# Tuning a minibinder against a hemoglobin-like protein

The target is a hemoglobin-like oxygen-binding protein from Gammaproteobacteria.

Target sequence: MSRVNQKSAKSKPASLYEMIGGEQTTTALCQRFYDIMEQDPKAAELRAIHSQDLSTTRQKFLEFMTGWLGGPPLYEQKYGHPRLRARHLHVKVDELMISQWLYCMSRALEESVTDYQLRQVIWNNLQPLARHMKNH

Starting binder sequence: MKLTFDELLELLGIEKEEAFTGKISDEELYKRGEELMKENPNPEYREFFDKAISFIYFFFYEFFS

The predicted pose of the binder on its target:
Amino acid sequence: MSRVNQKSAKSKPASLYEMIGGEQTTTALCQRFYDIMEQDPKAAELRAIHSQDLSTTRQKFLEFMTGWLGGPPLYEQKYGHPRLRARHLHVKVDELMISQWLYCMSRALEESVTDYQLRQVIWNNLQPLARHMKNH
Amino acid sequence: MKLTFDELLELLGIEKEEAFTGKISDEELYKRGEELMKENPNPEYREFFDKAISFIYFFFYEFFS
Repeated sequence: MSRVNQKSAKSKPASLYEMIGGEQTTTALCQRFYDIMEQDPKAAELRAIHSQDLSTTRQKFLEFMTGWLGGPPLYEQKYGHPRLRARHLHVKVDELMISQWLYCMSRALEESVTDYQLRQVIWNNLQPLARHMKNH
Repeated sequence: MKLTFDELLELLGIEKEEAFTGKISDEELYKRGEELMKENPNPEYREFFDKAISFIYFFFYEFFS
């Protein structure tokens, strides 16, 4: 008889969140993303469009990515689905912003997610989405 | 994910500019997605739509705003 354990792989496939290491890995991934954005000169232009205090943004990103990867839907539980909060957004996103975002994400993945194939799964989902955000 | 973002926009009849400029409201965009999913009941389309849309709105609303 199967155990009722949501982290067990006995009855259902593990999510990407679980496979990369759950809360610990996801936290590390999101922390590295923002540390790289703040500190790496290759992301200086991306950093410059953000406010000085990133503490709220960091927390929201972790909550969102947790659910997006298949973990607990922390962002939606606190704030609702993002579409319900967005109204007529007119944000300029050019190639430079996309390139630096992808740079930060690629480094964060390499430094936080050990398994190469899992890194590629996440990257192959994120890269096309990020590139399609270009609107300027 | 099996469906690309470009294919999703084409199925919804939406230019990328319209989706992000306010010419089509967020409510209308989501409504078209729901109608598409009802006409094409494919769980993988639903999962891709939900993940892509939530990422897009989070990206614009939280990260770049």

Every structure and binding outcome here is a computed prediction, not a measurement.

Variant 1. Q: Should Phe5→Tyr + Lys51→Thr bind worse than the running best, the starting design? A: Yes, it is predicted to bind worse. The binder's Phe5, in helix 1, rests against target Leu129 and His132, while its Lys51, in helix 4, packs against and hydrogen-bonds to target Trp68. The mutations add a hydroxyl to one side chain and shorten the other, but the variant has no reliable pose to show which matters.

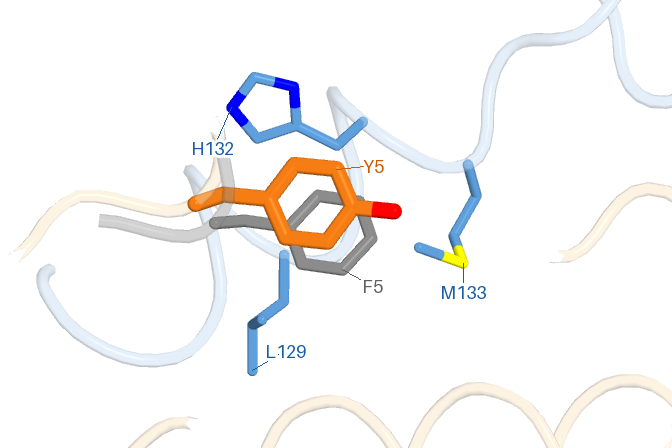
Phe5→Tyr, overlaid on the earlier design's pose, with the old side chain in gray, the new one in orange and target Leu129, His132 and Met133 in blue. Each close-up shows one of several predicted models, with close polar atoms joined by dashes; the description keeps to bonds found in a majority of the models.

Variant 2. Q: Is binding enhanced by Glu62→Ile? A: No, predicted binding is diminished. Glu62, in binder helix 4, forms salt bridges with target Lys60 and Arg85 and a hydrogen bond with Tyr75. Isoleucine can make none of these, which may matter in the starting design, although the variant cannot be placed with confidence.

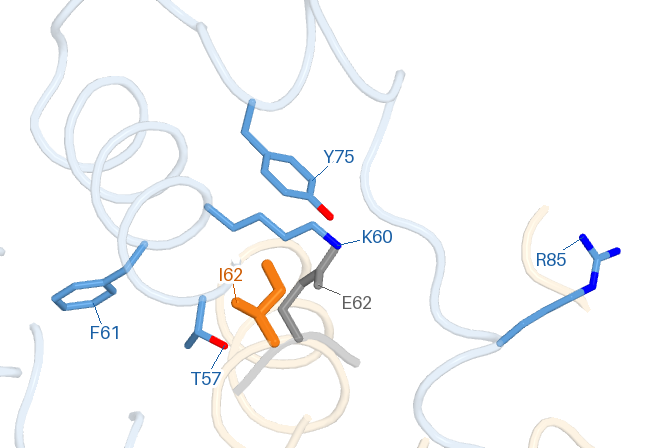
Glu62→Ile with target Thr57, Lys60, Phe61, Tyr75 and Arg85.

Variant 3. Q: Should Met1→Phe + Glu62→Tyr be avoided? A: Yes, predicted binding drops. Met1, in the binder's opening loop, lies against target Trp68 and Asn125. A rigid ring replaces that flexible chain, and another replaces the charged Glu62. The resulting pose is uncertain, and neither mutation can be singled out.

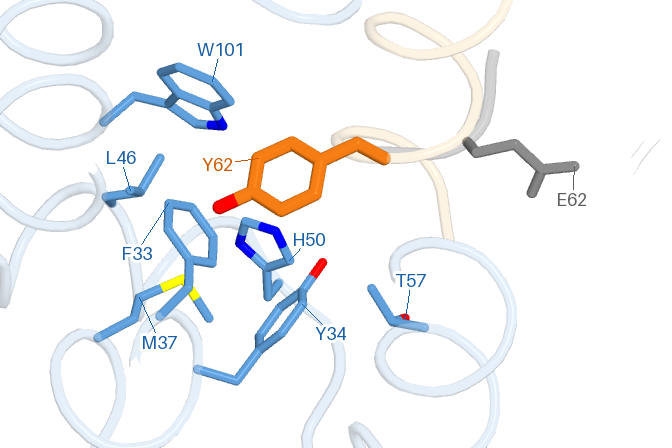
Glu62→Tyr with target residues including Phe33, Tyr34, His50 and Trp101.

Variant 4. Q: Would Ile56→Phe + Phe60→Tyr make the binder better? A: Probably, yes; predicted binding improves, and this becomes the running best. Both positions are in helix 4. Where Ile56 meets only target Met133, the larger Phe56 also reaches Leu129 and His132. Tyr60 keeps the packing against target Val93 and Met133, trades Val91 for Leu89, and adds a hydrogen bond to the Met133 backbone. Broader packing, the new bond or both could be responsible.

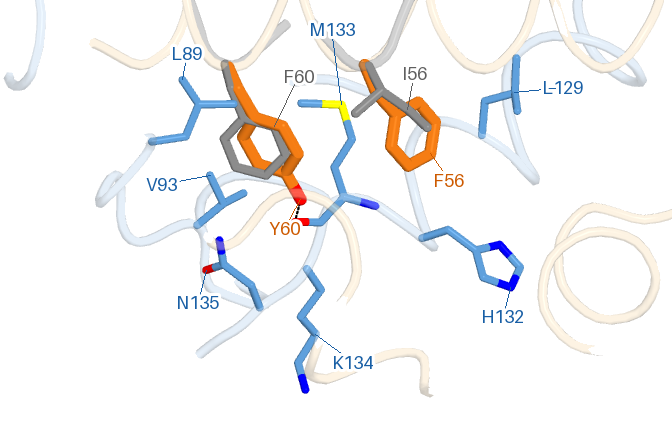
Ile56→Phe + Phe60→Tyr with target residues including Leu89, Val93, Leu129, His132 and Met133.

Variant 5. Q: Should we expect Ala19→Leu to bind worse than the running best? A: No, it is predicted to bind better, and it is carried forward. Ala19, in binder helix 2, has no lasting contact, and leucine only grazes target Leu84. Elsewhere, binder Phe5 and Phe20 pick up target Met133 and binder Lys16 bonds to the backbone of target His132, while binder Phe56 lets go of target Leu129 and His132. The benefit may be indirect, through a shift in how the binder sits.

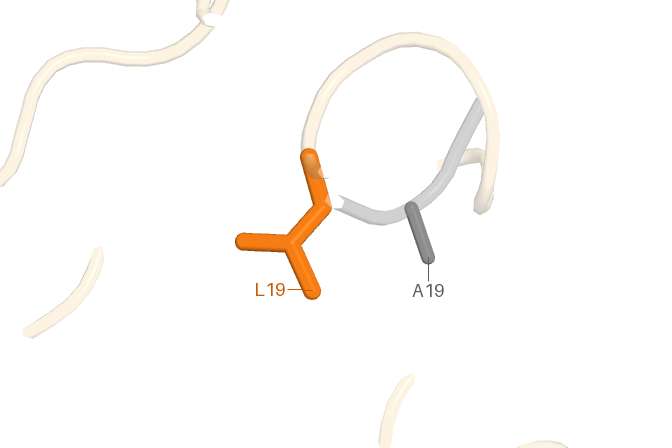
Ala19→Leu, with no target residue near enough to draw.

Variant 6. Q: Does Thr21→Glu + Glu62→Ile enhance binding? A: Yes, predicted binding is enhanced, and both mutations join the running best. In helix 2, Thr21 brushes target Leu89, whereas Glu21 has no settled partner. Ile62 still packs against target Lys60 and Tyr75 but gives up the polar bonds to them. The same mutation hurts in variant 2. By now, however, Glu62 has already lost its bridge to target Arg85, so replacing it may cost less, or Glu21 may compensate. The contacts leave the gain unexplained.

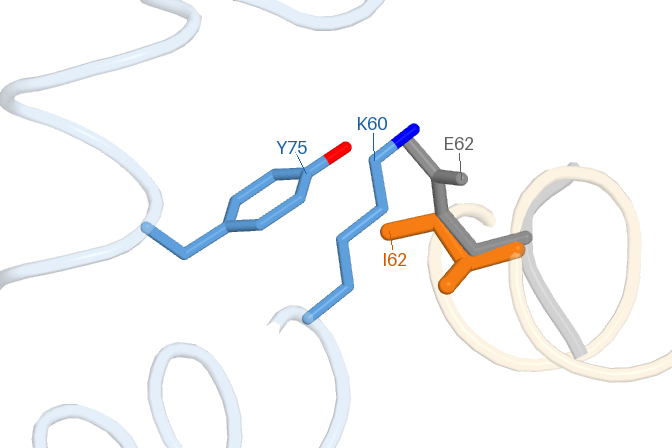
Glu62→Ile with target Lys60 and Tyr75.

Variant 7. Q: Is Phe5→Arg + Lys16→His one to avoid? A: Yes, predicted binding drops sharply. Binder Phe5 covers target Leu129, His132 and Met133, and binder Lys16, in helix 2, bonds to that histidine's backbone. A charged arginine plausibly suits this mostly nonpolar patch poorly, and the shorter His16 may not keep the bond. Without a trustworthy pose, both ideas remain guesses.

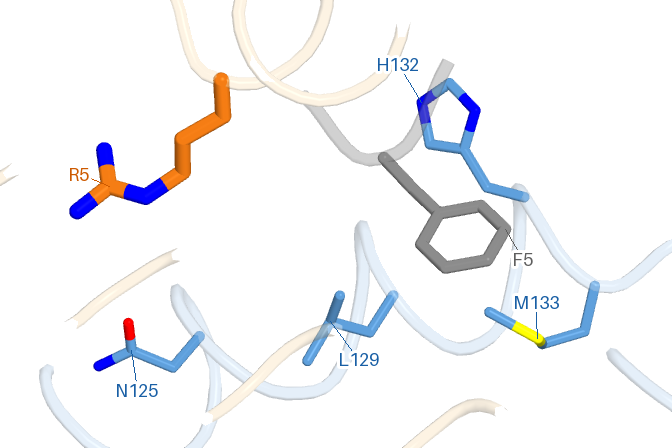
Phe5→Arg, overlaid on the earlier design's pose, with target Asn125, Leu129, His132 and Met133.

Variant 8. Q: Would Thr4→Tyr + Gly22→Gln improve the binder? A: Probably not; the prediction is far worse. Both sit in binder loops. Position 4 exchanges a glancing touch on target His132 for packing against Pro128. Gly22 has no regular partner, while Gln22 hydrogen-bonds to the backbones of target Leu84 and Arg87. These gains do not explain the decline. Losing glycine's flexibility may strain the loop, and binder Phe48 also comes away from target Leu129.

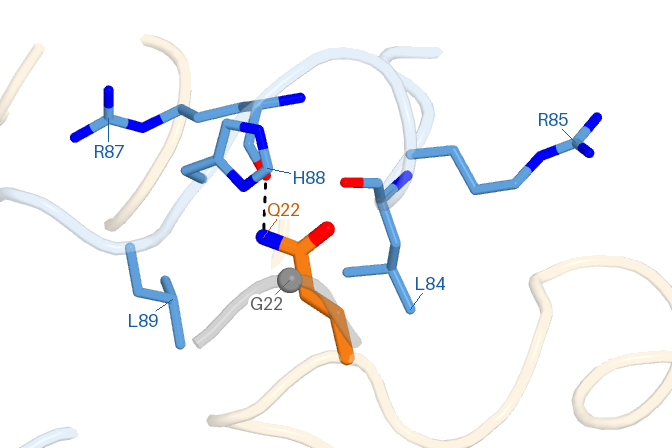
Gly22→Gln with target Leu84, Arg85, Arg87, His88 and Leu89.

Variant 9. Q: Should Asp6→Met + Phe64→Ile bind worse than the running best? A: Yes, the prediction is worse. In helix 1, Met6 stays against target His132 but loses aspartate's hydrogen bond. Near the end of helix 4, the binder's Phe64 spans target Leu46, Ile49, Val91, Val93 and Met97, and isoleucine retains only Val91. It seems too small for this hydrophobic pocket, though the lost bond could also contribute.

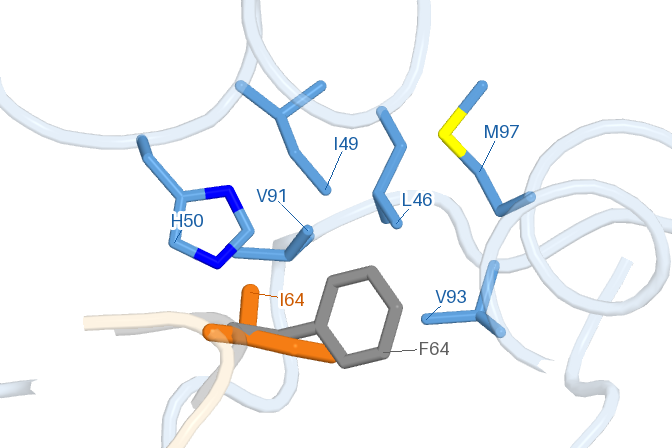
Binder Phe64→Ile with target Leu46, Ile49, His50, Val91, Val93 and Met97.

Variant 10. Q: Is binding enhanced by Phe55→Val? A: No, predicted binding is greatly diminished. Phe55, in binder helix 4, nestles among the target's Phe64, Trp101, Leu126, Leu129, Ala130 and Met133. This lone mutation leaves no dependable pose. Valine probably cannot fill the space the ring occupies, and its branched shape is also less favorable in a helix.

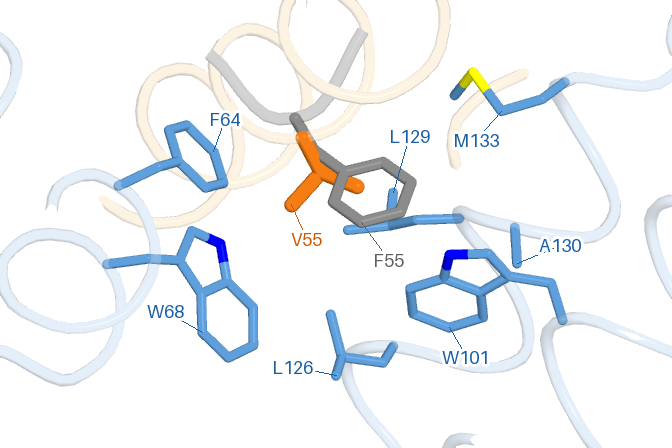
Phe55→Val with target residues including Phe64, Trp101, Leu126, Leu129 and Met133.

Variant 11. Q: Should Glu21→Asn + Tyr60→Lys be avoided? A: Yes, predicted binding falls steeply. Binder Asn21 gains a hydrogen bond to target His90. Binder Tyr60 packs against target Val93, Met133 and Asn135, bonding to the latter two, but lysine turns instead to the backbones of target Ala86, Arg87 and Leu89. The new bonds may be a poor substitute for a well-seated ring, though the two mutations are not tested apart.

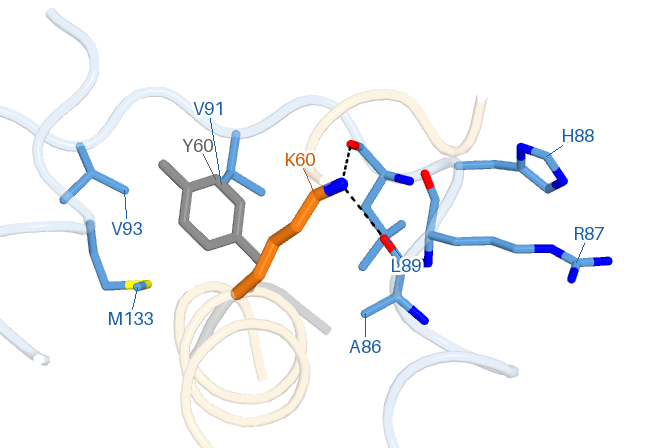
Tyr60→Lys with target residues including Ala86, Arg87, Leu89, Val93 and Met133.

Variant 12. Q: Would Asp26→Glu + Phe63→Met make the binder better? A: Probably not; it looks far worse in the prediction. In helix 3, position 26 goes from touching target Arg83 to forming a salt bridge with it. In helix 4, Phe63 fits among target Phe33, Tyr34, Leu46, His50, Phe61 and Trp101, while methionine meets just Leu46 and Met97. The loss of ring-against-ring packing likely outweighs any gain from the bridge.

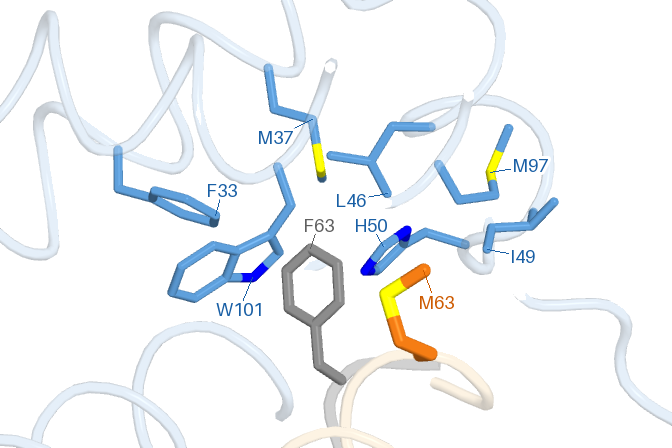
Phe63→Met with target residues including Phe33, Leu46, His50, Met97 and Trp101.

Variant 13. Q: Is Ser25→Thr + Phe63→Gln expected to bind worse than the running best? A: Yes, it is predicted to be weaker. Neither residue at binder loop position 25 holds on to the target. Gln63 hydrogen-bonds to target Tyr34 and, through its own backbone, to His50, but of the old packing partners it keeps only Phe61. The lost ring is the likelier cause, since a polar amide is a poor match for an aromatic pocket.

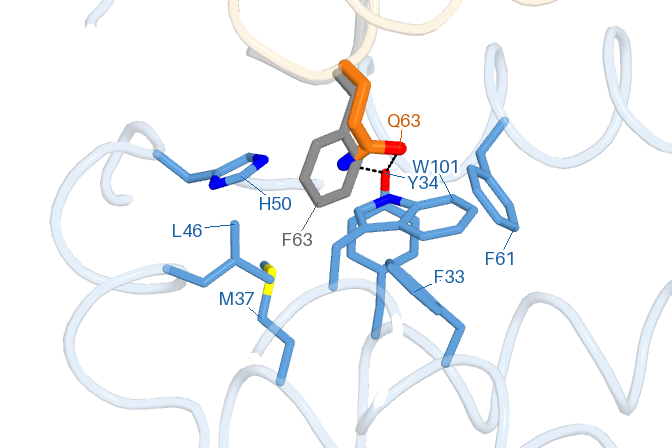
Phe63→Gln with target residues including Phe33, Tyr34, His50, Phe61 and Trp101.

Variant 14. Q: Does Phe56→Val + Tyr61→Ile enhance binding? A: No, computed binding is much diminished. Binder position 56 touches target Met133 with either side chain. Tyr61, also in helix 4, leans on target Leu89, whereas Ile61 meets Pro82, Arg83, Leu84 and His88. The contacts offer little explanation for so large a drop. Swapping two rings for smaller, branched side chains may loosen the helix or its fit.

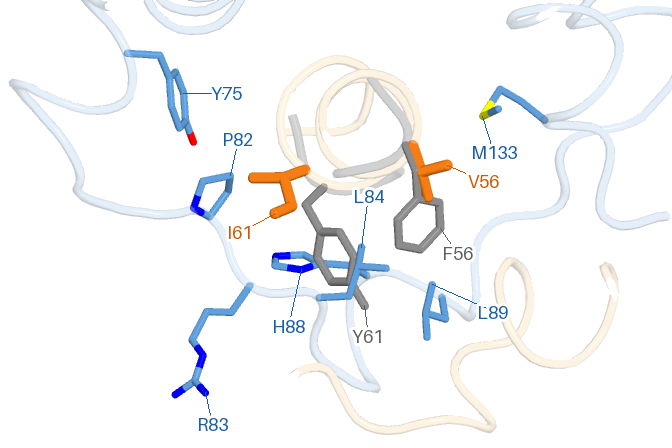
Phe56→Val + Tyr61→Ile with target residues including Pro82, Arg83, Leu84, His88, Leu89 and Met133.

Variant 15. Q: Should the binder mutation Phe64→Thr be avoided? A: Yes, predicted binding drops. Like isoleucine in variant 9, threonine keeps target Val91 and loses Leu46, Ile49, Val93 and Met97. The neighboring binder Phe63 also slips off target Phe33 and His50. This time the mutation stands alone, which supports the idea that the pocket needs a large nonpolar side chain.

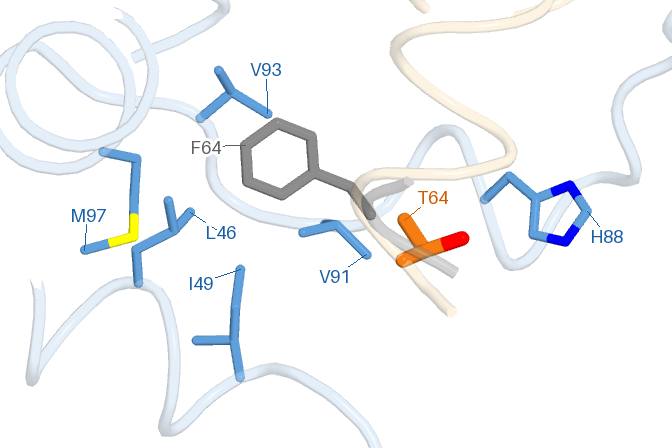
Binder Phe64→Thr with target Leu46, Ile49, His88, Val91, Val93 and Met97.

Variant 16. Q: Would Glu21→Val + Ile62→Trp give a better binder? A: Probably not; modelled binding is far worse. Binder position 21 has no stable contact before or after. Trp62 loses isoleucine's packing against target Lys60 and Tyr75 and merely skims Thr57, while binder Phe5 parts from target Leu129. Tryptophan may be too bulky for the site, though an effect of Val21 cannot be excluded.

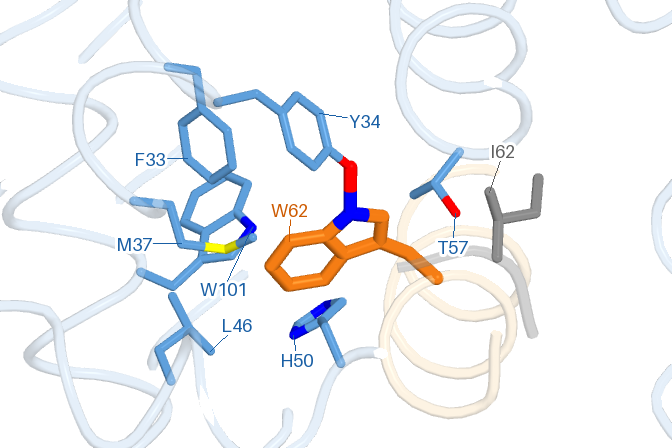
Ile62→Trp with target residues including Phe33, Tyr34, His50, Thr57 and Trp101.

Variant 17. Q: Should Tyr60→Val + Ile62→Val bind worse than the running best? A: No, it is predicted to bind about the same, and the running best stays as it is. Binder Val60 loses tyrosine's hydrogen bonds but packs against target Val91 and Met133. Binder Val62 only lightly touches target Lys60 and Tyr75. Unlike lysine in variant 11, Val60 stays on the nonpolar patch, which may be why the pair is tolerated.

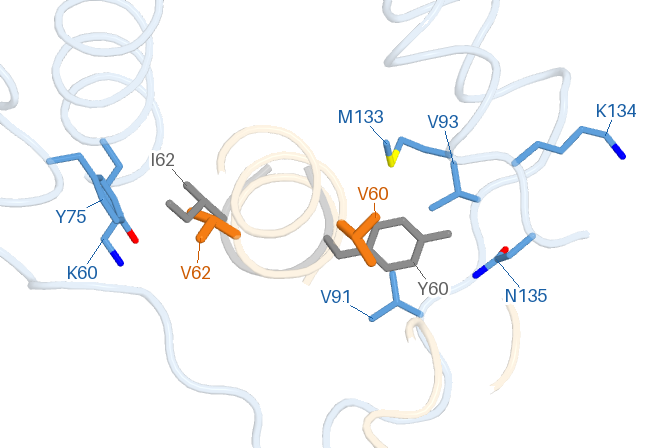
Tyr60→Val + Ile62→Val with target residues including Lys60, Tyr75, Val91, Val93 and Met133.

Variant 18. Q: Is binding enhanced by Ile62→Val + Phe63→His? A: No, predicted binding is sharply diminished. Binder Val62 keeps the packing against target Lys60 and Tyr75. Binder His63 stays among target Phe33, Tyr34, His50 and Trp101, hydrogen-bonding to the last two, but loses Leu46 and Phe61. Because Val62 is tolerated in variant 17, suspicion falls on the histidine, whose polar ring may be costly to bury.

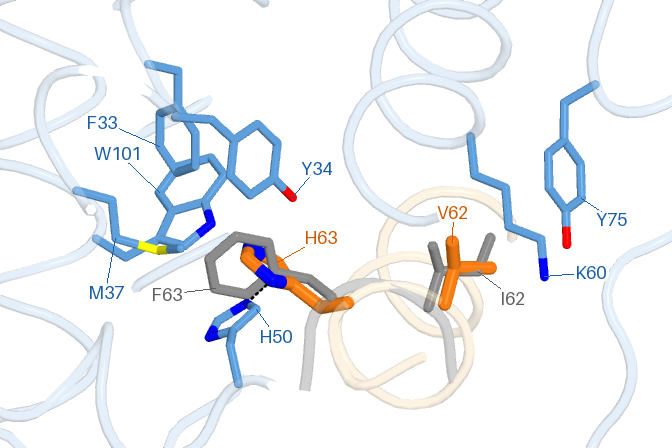
Ile62→Val + Phe63→His with target residues including Phe33, Tyr34, His50, Lys60, Tyr75 and Trp101.

The best design overall is variant 6, which carries Ala19→Leu + Thr21→Glu + Ile56→Phe + Phe60→Tyr + Glu62→Ile. It is predicted to bind far better than the starting design, with a confidently modelled interface.

Final binder sequence: MKLTFDELLELLGIEKEELFEGKISDEELYKRGEELMKENPNPEYREFFDKAISFFYFFYYIFFS

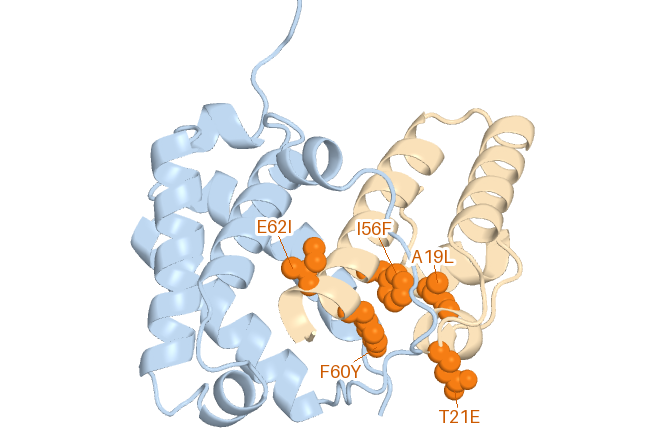
The whole final complex, with the target in pale blue, the binder in pale orange and side chains that differ from the start as orange spheres.

For this target, the predictions favor large hydrophobic rings along binder helix 4. Phe55 fills the site around target Trp101, Leu126 and Leu129, Phe63 occupies the aromatic pocket at target Phe33 and Tyr34, and the binder's Phe64 reaches from target Leu46 to Met97. Single mutations support positions 55 and 64, while the case for 63 rests on paired ones. Outside that helix, the predictions favor keeping binder Phe5, Asp6 and Lys16 around target His132, and leucine over alanine at position 19.

Binder positions 60 and 62 allow more freedom. Tyrosine or valine can serve at 60, against target Met133. Isoleucine or valine can serve at 62 in the improved design, although isoleucine alone sets back the starting one. The predictions disfavor variants that shrink the anchoring rings, make position 63 polar, put a positive charge at 5 or 60, or place tryptophan at 62. Added hydrogen bonds and salt bridges do not rescue the variants that give up phenylalanine at 63, so hydrophobic fit appears to be the first thing to protect.